The starting design was a 126-residue nanobody (VHH) directed at a DUF433 domain-containing protein from Halobacteria.

Target sequence: MSSPEVVRTPDVLDGEPRLAETDISVLEVWSYVRELEWSHTETACHLSVSEPQIRAAVDYCEANPEEIAAVQEARRDREAAMAADLDV

Starting binder: QVQLVESGGGLVQAGDSLRLSCAASGRTAGLSAMAWFRQAPGKEREFVAAITLEGGSTYYADSVRGRFTISKDNAKNTVNLRMNSLKSEDTAIYYCAAAPFYYYTTIASSSNYHYWGQGTQVTVSS

Predicted starting complex, target first:
């Protein structure tokens, strides 16, 4: 396999690691599998992706804990800035 | 699995205040955001307010900003909606919603939320 299953693109999800060819953050996959303890099969079905893609996202988060922590911190910073100015 | 139970709905007069509560139970440690939506007869479900559970950031629909306040009580896994200066157009079924993950750009979208309560009726008479 020559193409990575997880990619980062500056203009997609603010550069967050995501499943290739989707707008699905690896953090979303992590939340379902590790926080809610869904199976890979349930998660793949819910997100309309394959089980190998779910496995790739989980593996990415586990292999890159410092990167993931930095992504989560960046999300909190953007969230705080947007909440102060957001008029929904 | 997460279960959401709303309470506090009822019949009130225009200008009154009302406080809705949503108690979350089950595997609540994995939740990242909670929100209130409402649906009036003949209308689509619409966003009211949301709060992030770690950071406490709040988001409001224009129609309720300045009148409603969303807050959380982490010790009780509850989220509250204090509704002041109620108007007849606030009459709706109010739904609590929760998500294990959110995109800040879509936090007001109902599709972001995985868990939903059964709803509580709020009726504001003039």
């Amino acid at each position: 396999m020559s193409s990575p299953e997880v990619v980062r693109t500056p203009d997609v999800l603010d550069g967050e690691p995501r499943l290739a060819e989707t707008d699905i953050s690896v953090l979303e996959v992590w939340s379902y599998v590790r926080e809610l303890e869904w199976s890979h099969t349930e998660t793949a079905c819910h997100l309309s992706v394959s089980e190998p893609q779910i496995r790739a996202a989980v593996d990415y988060c586990e292999a890159n804990p410092e990167e993931i922590a930095a992504v989560q911190e960046a999300r909190r910073d953007r969230e705080a800035a947007m909440a102060a100015d957001l008029d929904v | 699995q997460v279960q959401l139970v709303e309470s506090g709905g009822g019949l009130v007069q225009a200008g009154d205040s009302l406080r809705l509560s949503c108690a979350a139970s089950g595997r609540t440690a994995g939740l990242s955001a909670m929100a209130w939506f409402r649906q009036a007869p003949g209308k689509e479900r619409e966003f009211v307010a949301a709060i992030t559970l770690e950071g406490g950031s709040t988001y409001y629909a224009d129609s309720v900003r300045g009148r409603f306040t969303i807050s959380k009580d982490n010790a009780k896994n509850t989220v509250n909606l204090r509704m002041n200066s109620l108007k007849s157009e606030d009459t709706a079924i109010y739904y609590c919603a929760a998500a294990p993950f959110y995109y800040y750009t879509t936090i007001a979208s109902s599709s972001n939320y995985h868990y939903w309560g059964q709803g509580t009726q709020v009726t504001v008479s003039s």

All structures and binding effects here were predicted, and experiments might show otherwise. Numbering is sequential along each chain, not by an antibody scheme, and residues belong to the binder unless labelled as the target's.

In CDR3, Phe101 and Tyr103 lay against target Ser25 and Glu28, while Pro100, His114 and Tyr115 covered a patch formed by target Tyr32, Leu36 and Trp38. Tyr102 and CDR2's Thr52 both hydrogen-bonded to target Glu79. Salt bridges joined Glu54 to target Arg76 and CDR1's Arg27 to target Glu37. This design was the first baseline, meaning the best design so far, from which each mutant was made.

## Mutant 1: Gly30His, Thr52Arg

Gly30His replaced a residue that grazed target Glu35, and Thr52Arg removed a hydroxyl bonded to target Glu79. With both in place, the target was predicted to be engaged far worse than by the baseline. No reliable pose emerged. Arginine could complement glutamate but may have been too long here, although either change could have been responsible.

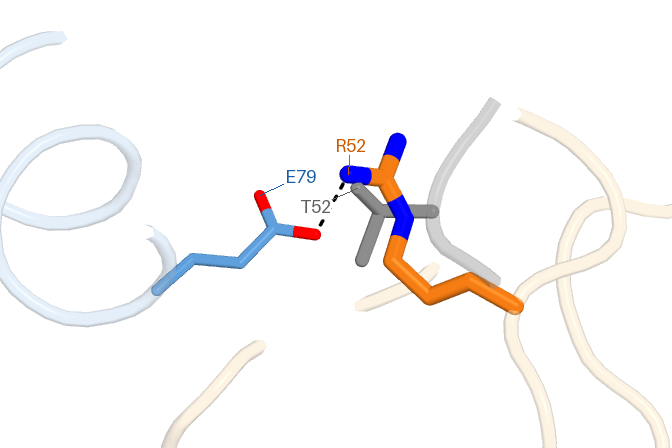
Thr52Arg beside target Glu79, with the old side chain gray, the new one orange and the target's residues blue. Only one of the repeated predictions is pictured each time, with dashes for its possible hydrogen bonds; a bond that most other predictions lack is treated as absent in the text.

## Mutant 2: Glu54Tyr, Tyr102Trp

Glu54Tyr removed the charge paired with target Arg76, and Tyr102Trp altered a residue hydrogen-bonded to target Arg75 and Glu79. The predicted affinity trailed the baseline's by a wide margin. The binder could not be placed with confidence, plausibly because two polar anchors were disturbed together.

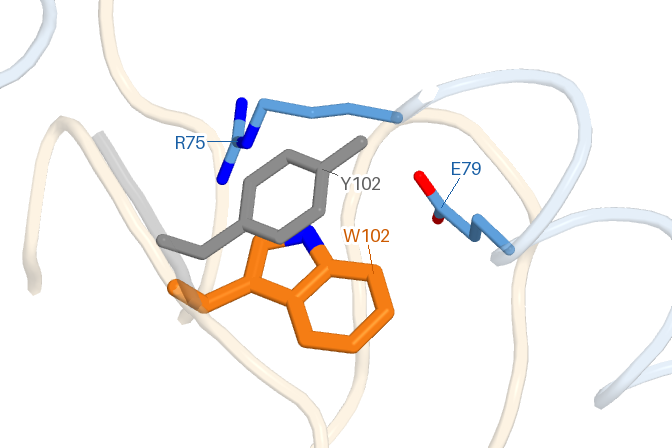
Tyr102Trp with target Arg75 and Glu79.

## Mutant 3: Arg27Thr, Glu54Asn, Tyr102Trp

Tyr102Trp recurred with Arg27Thr and Glu54Asn, which removed the salt-bridge partners of target Glu37 and Arg76. Given these changes, the model expected diminished binding. The pose was again uncertain. Tryptophan lacks the hydroxyl that tyrosine offered target Glu79, a possible weakness of both Trp102 mutants, though both also lost Glu54.

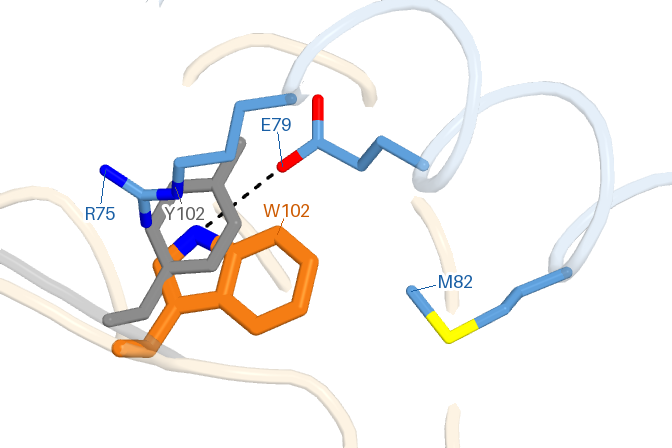
Tyr102Trp among target Arg75, Glu79 and Met82.

## Mutant 4: Ala29Lys, Tyr59Phe

Ala29 had brushed target Glu35, and Tyr59 had rested on target Leu86. With Ala29Lys and Tyr59Phe, the binder was expected to bind about as tightly, so the baseline stood. Lys29 found no lasting partner, Phe59 skimmed target Met82 and Leu86, and His114 gained a hydrogen bond to target His46. Both changed sites appeared peripheral.

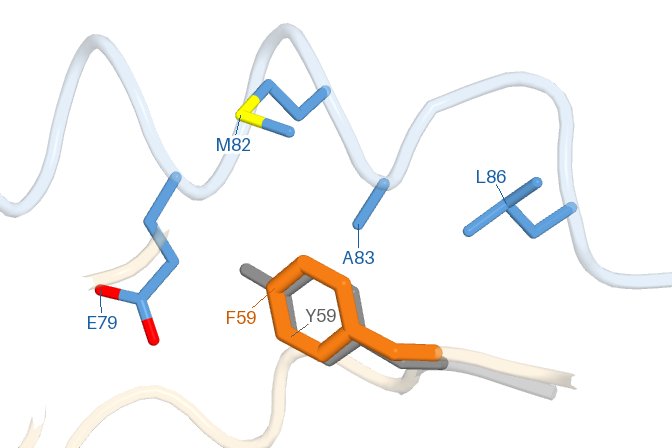
Tyr59Phe near target Glu79, Met82, Ala83 and Leu86.

## Mutant 5: Phe101Tyr

Phe101 sat among target Ser25, Leu27, Glu28 and Arg75. In the prediction, Phe101Tyr rendered the binder far less potent at binding the target. No dependable pose was found. As only a hydroxyl had been added, the site probably lacked either room or a hydrogen-bond partner for it.

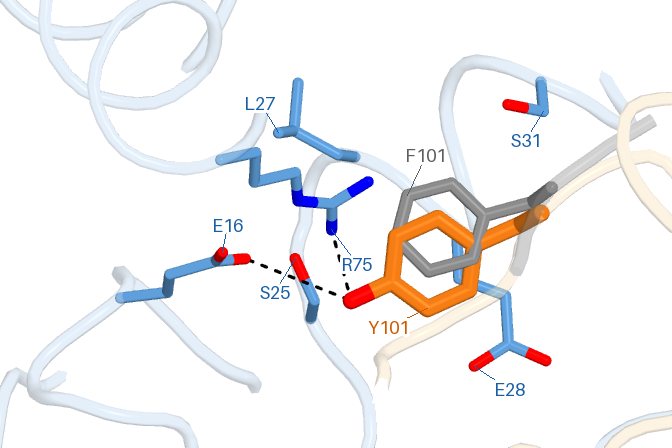
Phe101Tyr amid target Ser25, Leu27, Glu28 and Arg75.

## Mutant 6: Ala29Ser, Thr105Asp

Ala29Ser altered a light contact with target Glu35, and Thr105Asp a residue with no steady partner. The computed outcome for engagement was essentially no change, and neither was kept. Ser29 still grazed target Glu35 and Asp105 stayed free, suggesting that both lay outside the core, although His114 now met target His46.

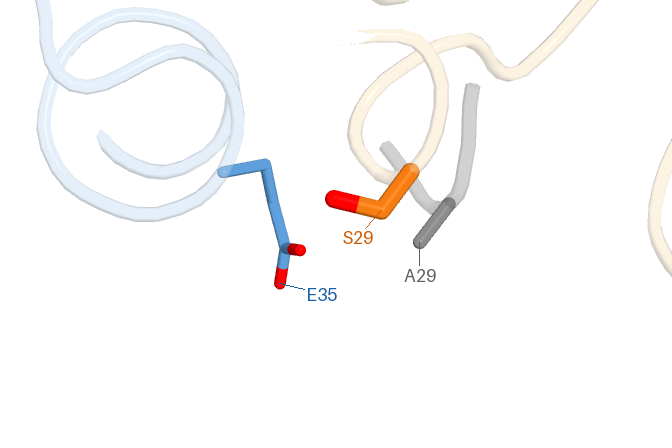
Ala29Ser next to target Glu35.

## Mutant 7: Gly55Leu, Pro100Tyr

Gly55 had made no stable contact, whereas Pro100 had lain on target Tyr32 and Leu36. With Gly55Leu and Pro100Tyr in place, the target was predicted to be engaged better, and this became the baseline. Leu55 reached target Arg76 and Glu79, and Tyr100 covered target Glu35 and Leu36. The larger side chains probably buried more surface, though their shares could not be separated.

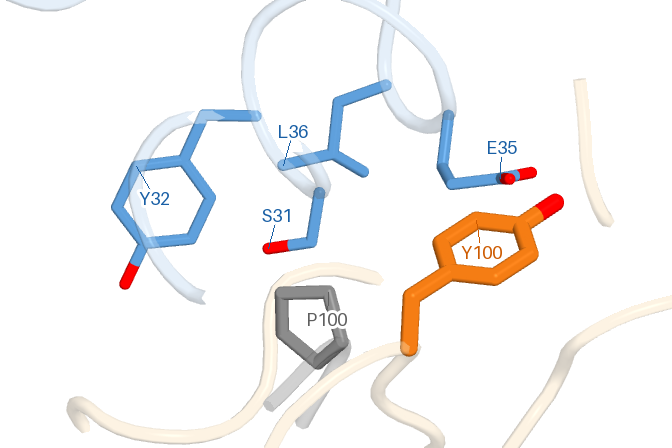
Pro100Tyr with target Ser31, Tyr32, Glu35 and Leu36.

## Mutant 8: Tyr104Leu

Tyr104Leu replaced a ring that leaned on target Met82. The modelled affinity exceeded that of the baseline, and the change was carried forward. Leu104 touched both target Met82 and Glu79, so a compact, branched side chain seemed to fit this helical surface better.

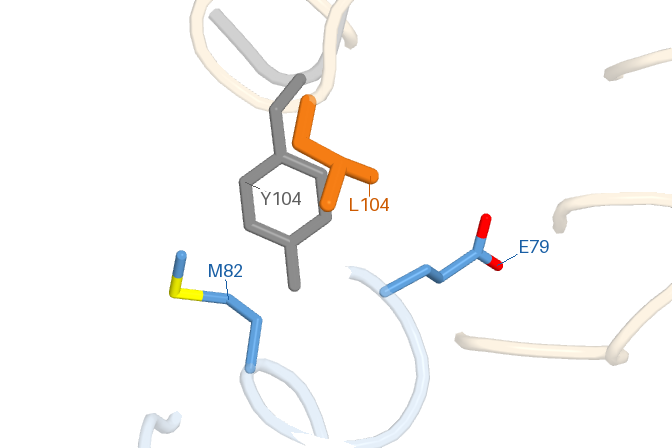
Tyr104Leu beside target Glu79 and Met82.

## Mutant 9: Leu55Val, Phe101Leu

Leu55 now contacted target Arg76, Glu79 and Ala80, and Phe101 target Leu27, Glu28, Ser31 and Arg75. Given Leu55Val and Phe101Leu, the model expected greatly diminished binding. It settled on no clear pose. Both replacements were hydrophobic but smaller, and may have left their sites underfilled.

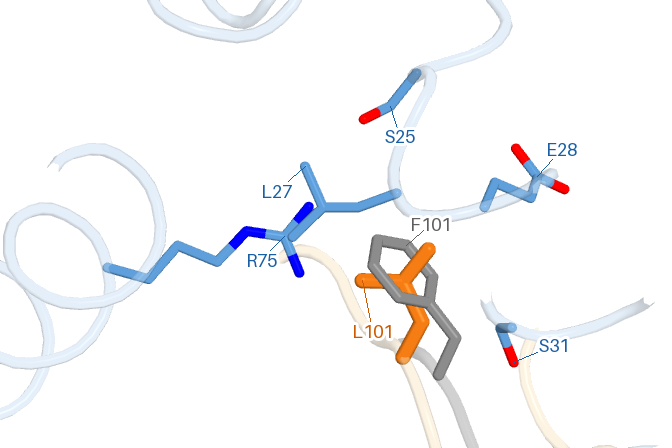
Phe101Leu among target Leu27, Glu28, Ser31 and Arg75.

## Mutant 10: Glu54Lys, Tyr59Phe, Tyr103Phe

Glu54Lys reversed the charge facing target Arg76, Tyr59Phe altered a faint contact with target Glu79, and Tyr103Phe deleted a hydroxyl bonded to target Glu28 and the backbone of target Ser25. The binder was expected to bind much less tightly. The pose shifted: Lys54 lost contact, Phe59 met target Met82, and Phe103 lay on target Leu13, Glu16 and Ser25 without hydrogen bonds. Charge repulsion and the missing hydroxyl were both likely contributors.

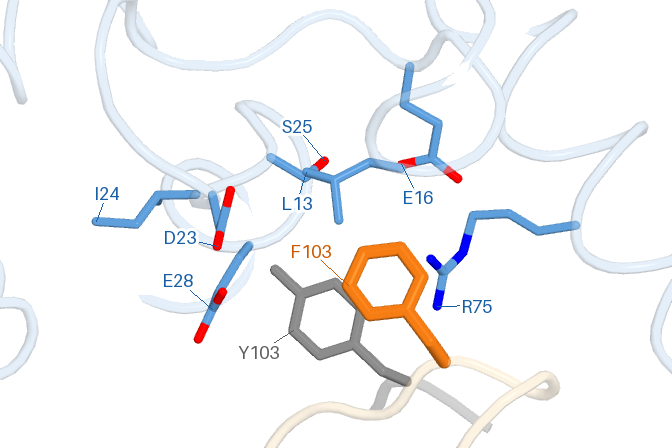
Tyr103Phe with target Leu13, Glu16, Ser25 and Glu28.

## Mutant 11: Leu55Val, Ser57Val

Leu55 spanned target Arg76, Glu79 and Ala80, and Ser57 hydrogen-bonded to that same glutamate. Leu55Val with Ser57Val rendered the binder less potent in predicted binding. Val55 no longer held the target, and Val57 touched target Ala83 instead. Shorter reach, the lost hydrogen bond or both could explain the decline.

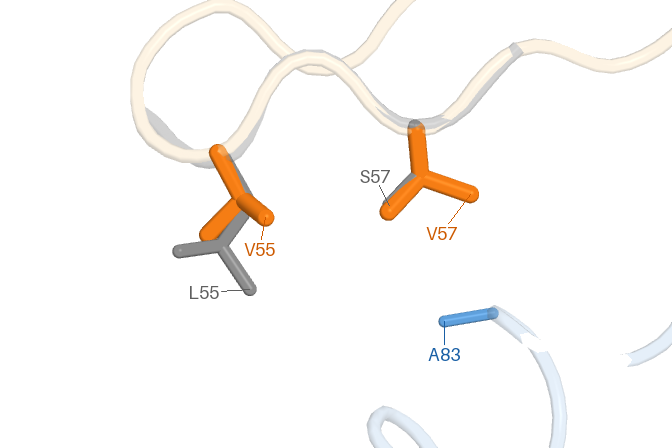
Leu55Val and Ser57Val near target Ala83, with the old binder laid onto the new pose.

## Mutant 12: Tyr59Arg, Tyr100Lys, His114Tyr

Tyr59 had grazed target Glu79, Tyr100 had covered target Glu35 and Leu36, and His114 had rested on target Tyr32, Leu36 and Trp38. The computed outcome of Tyr59Arg, Tyr100Lys and His114Tyr was improved engagement, and all entered the baseline. Lys100 formed a salt bridge with target Glu35, Tyr114 added hydrogen bonds to target Tyr32 and His46, and Arg59 had no steady partner. The new bonds, or added positive charge near an acidic target, may have helped.

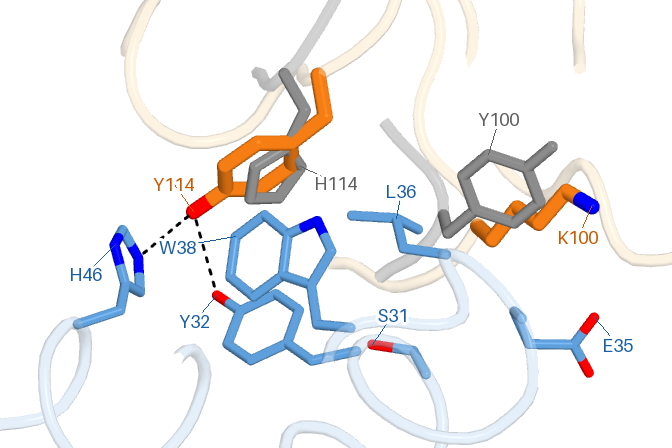
His114Tyr and Tyr100Lys with target Tyr32, Glu35, Leu36, Trp38 and His46.

## Mutant 13: Thr52Trp, Ser57Gly, Tyr102Arg

Thr52Trp, Ser57Gly and Tyr102Arg each removed a hydroxyl bonded to target Glu79. With these in place, modelled engagement was far worse than the baseline's. No trustworthy pose remained. Dismantling the network around that carboxylate was a likely cause, perhaps compounded by tryptophan's bulk.

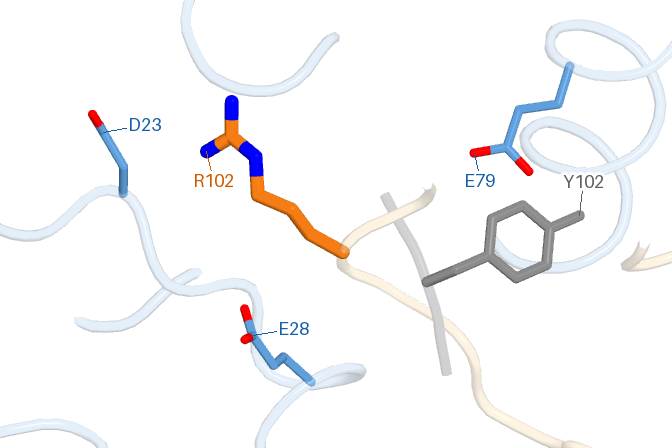
Tyr102Arg with target Asp23, Glu28 and Glu79.

## Mutant 14: Arg59Gly, Tyr114His, Tyr115Leu

Arg59Gly removed an unpartnered side chain, Tyr114His withdrew the tyrosine bonded to target Tyr32 and His46, and Tyr115Leu replaced a ring on target Leu36. The predicted affinity exceeded the baseline's, and all were retained. His114 stayed on target Leu36 and Trp38, Leu115 lost steady contact, and Gly59 skimmed target Asp85, Leu86 and Val88.

Elsewhere, framework Phe47 met target Val88, while target Leu86 gained contact with Ser57 and a backbone-to-backbone hydrogen bond with Thr58. Glycine may have made room for the target's C-terminal tail, although it was not tested alone.

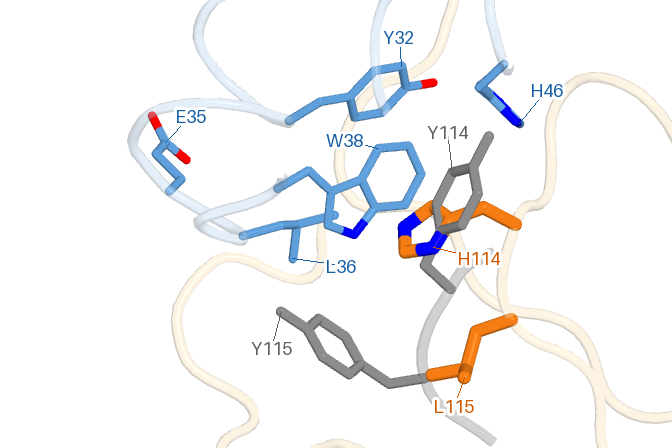
Tyr114His and Tyr115Leu near target Tyr32, Leu36, Trp38 and His46.

## Mutant 15: Tyr103Val

Tyr103 lay against target Leu13, Ser25 and Glu28 and hydrogen-bonded to the latter two. Given Tyr103Val, the model expected sharply diminished binding. Val103 reached only target Leu13, and Lys100 lost touch with target Ser31. The site apparently needed a ring long enough to fill it and deliver a hydroxyl to its polar groups.

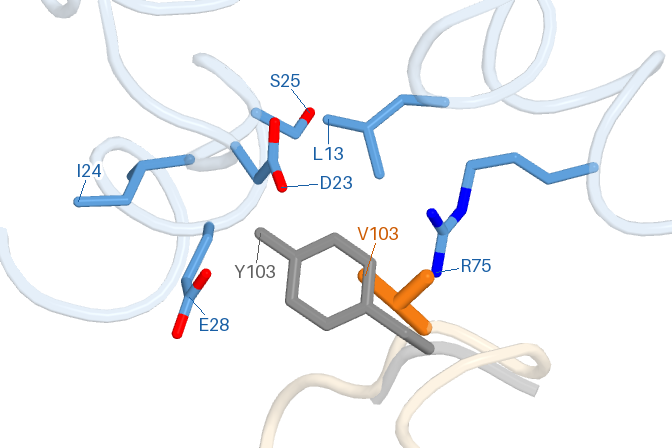
Tyr103Val among target Leu13, Ser25 and Glu28.

## Mutant 16: Thr52Asp, Glu54Phe, Tyr103Asp

Thr52 bonded to target Glu79, Glu54 to target Arg76, and Tyr103 to target Ser25 and Glu28. With Thr52Asp, Glu54Phe and Tyr103Asp, the binder was expected to bind far less tightly. Its placement was unresolved. Besides the loss of the salt bridge, each aspartate would probably have faced a repelling target glutamate.

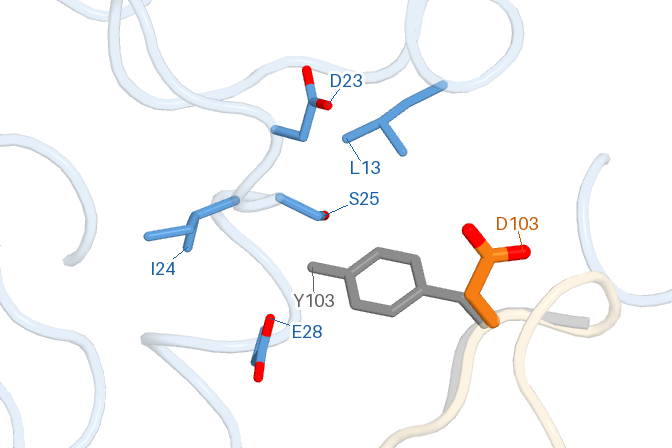
Tyr103Asp near target Leu13, Ser25 and Glu28, with the mutant laid onto the earlier design's pose.

## Mutant 17: Ser57Thr, Gly59Tyr

Ser57 bonded to target Glu79 and touched target Leu86, while Gly59 lay lightly against the target's tail. Ser57Thr and Gly59Tyr rendered the binder less potent at binding, as modelled. Thr57 kept the bond but left target Leu86, and Tyr59 met target Met82. Phe47 lost target Val88, and target Arg76 lost its salt bridge to Glu54 and its packing with Leu55. The restored ring may have displaced the tail, though threonine could also have disturbed CDR2.

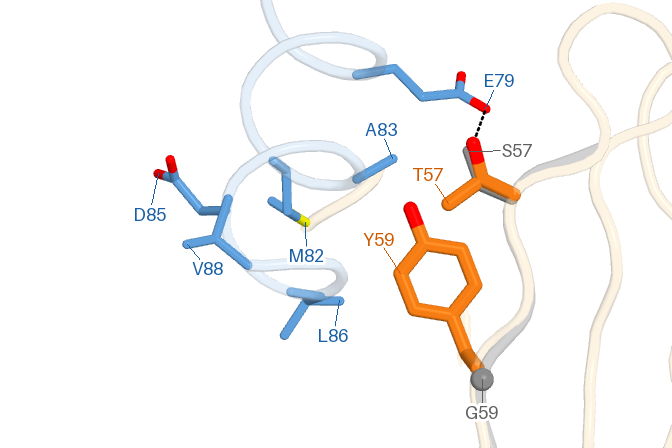
Ser57Thr and Gly59Tyr with target Glu79, Met82, Leu86 and Val88.

## Mutant 18: Lys100Tyr

Lys100 contacted target Ser31 and Leu36 and formed a salt bridge with target Glu35. The predicted outcome of Lys100Tyr for engagement was an improvement, and it was kept. Tyr100 covered target Glu35 and Leu36, Arg27 bonded to the backbone of target Glu35, and His114 and Leu115 reached target Tyr32 and Leu36, respectively. Aromatic packing seemed worth more than the salt bridge, so lysine need not have driven the gain in mutant 12.

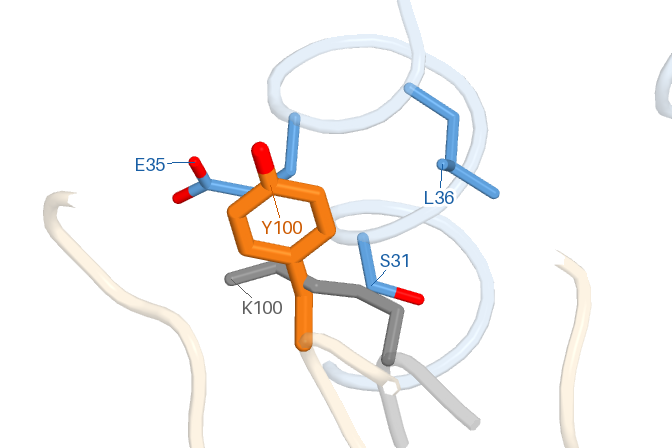
Lys100Tyr beside target Ser31, Glu35 and Leu36.

## The final design

Mutant 18 was the best overall, with a confidently modelled interface and far better predicted binding than the start. Its net changes were Gly55Leu, Tyr59Gly, Pro100Tyr, Tyr104Leu and Tyr115Leu.

Final binder: QVQLVESGGGLVQAGDSLRLSCAASGRTAGLSAMAWFRQAPGKEREFVAAITLELGSTGYADSVRGRFTISKDNAKNTVNLRMNSLKSEDTAIYYCAAAYFYYLTTIASSSNYHLWGQGTQVTVSS

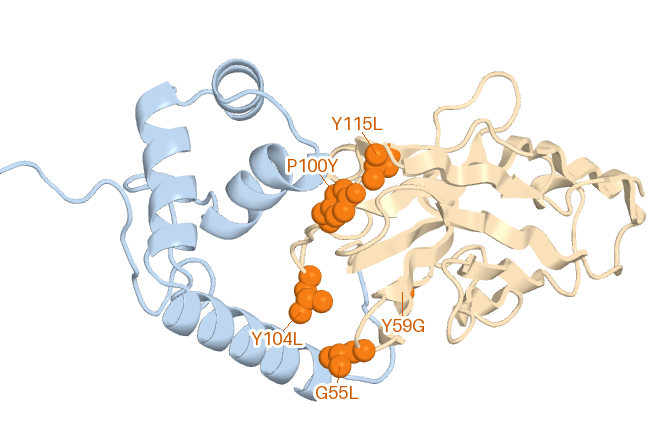
The whole final complex, with the target pale blue, the binder pale orange and side chains that differ from the start as orange spheres.

## What the target wants

The predictions favored an aromatic CDR3 core, with Phe101 against target Leu27, Glu28 and Arg75, and Tyr103 bonded to target Ser25 and Glu28. Single changes at either position were very costly. Combined changes also supported keeping the hydroxyls of Thr52, Ser57 and Tyr102 around target Glu79, and an acid at position 54 opposite target Arg76.

Around this core, they favored tyrosine at 100 over target Glu35 and Leu36, and leucines at 55 and 104 flanking target Glu79. The best design also kept Arg27 paired with target Glu37, His114 on the target Trp38 patch, and glycine at 59, which seemed to admit the target's tail. Positions 29 and 105 tolerated the changes tried.

The predictions argued against adding a hydroxyl at 101 or shortening 103. Less directly, they disfavored bulky or charged residues at 52, smaller ones at 55 or 101, and charges matching those of the facing target residues.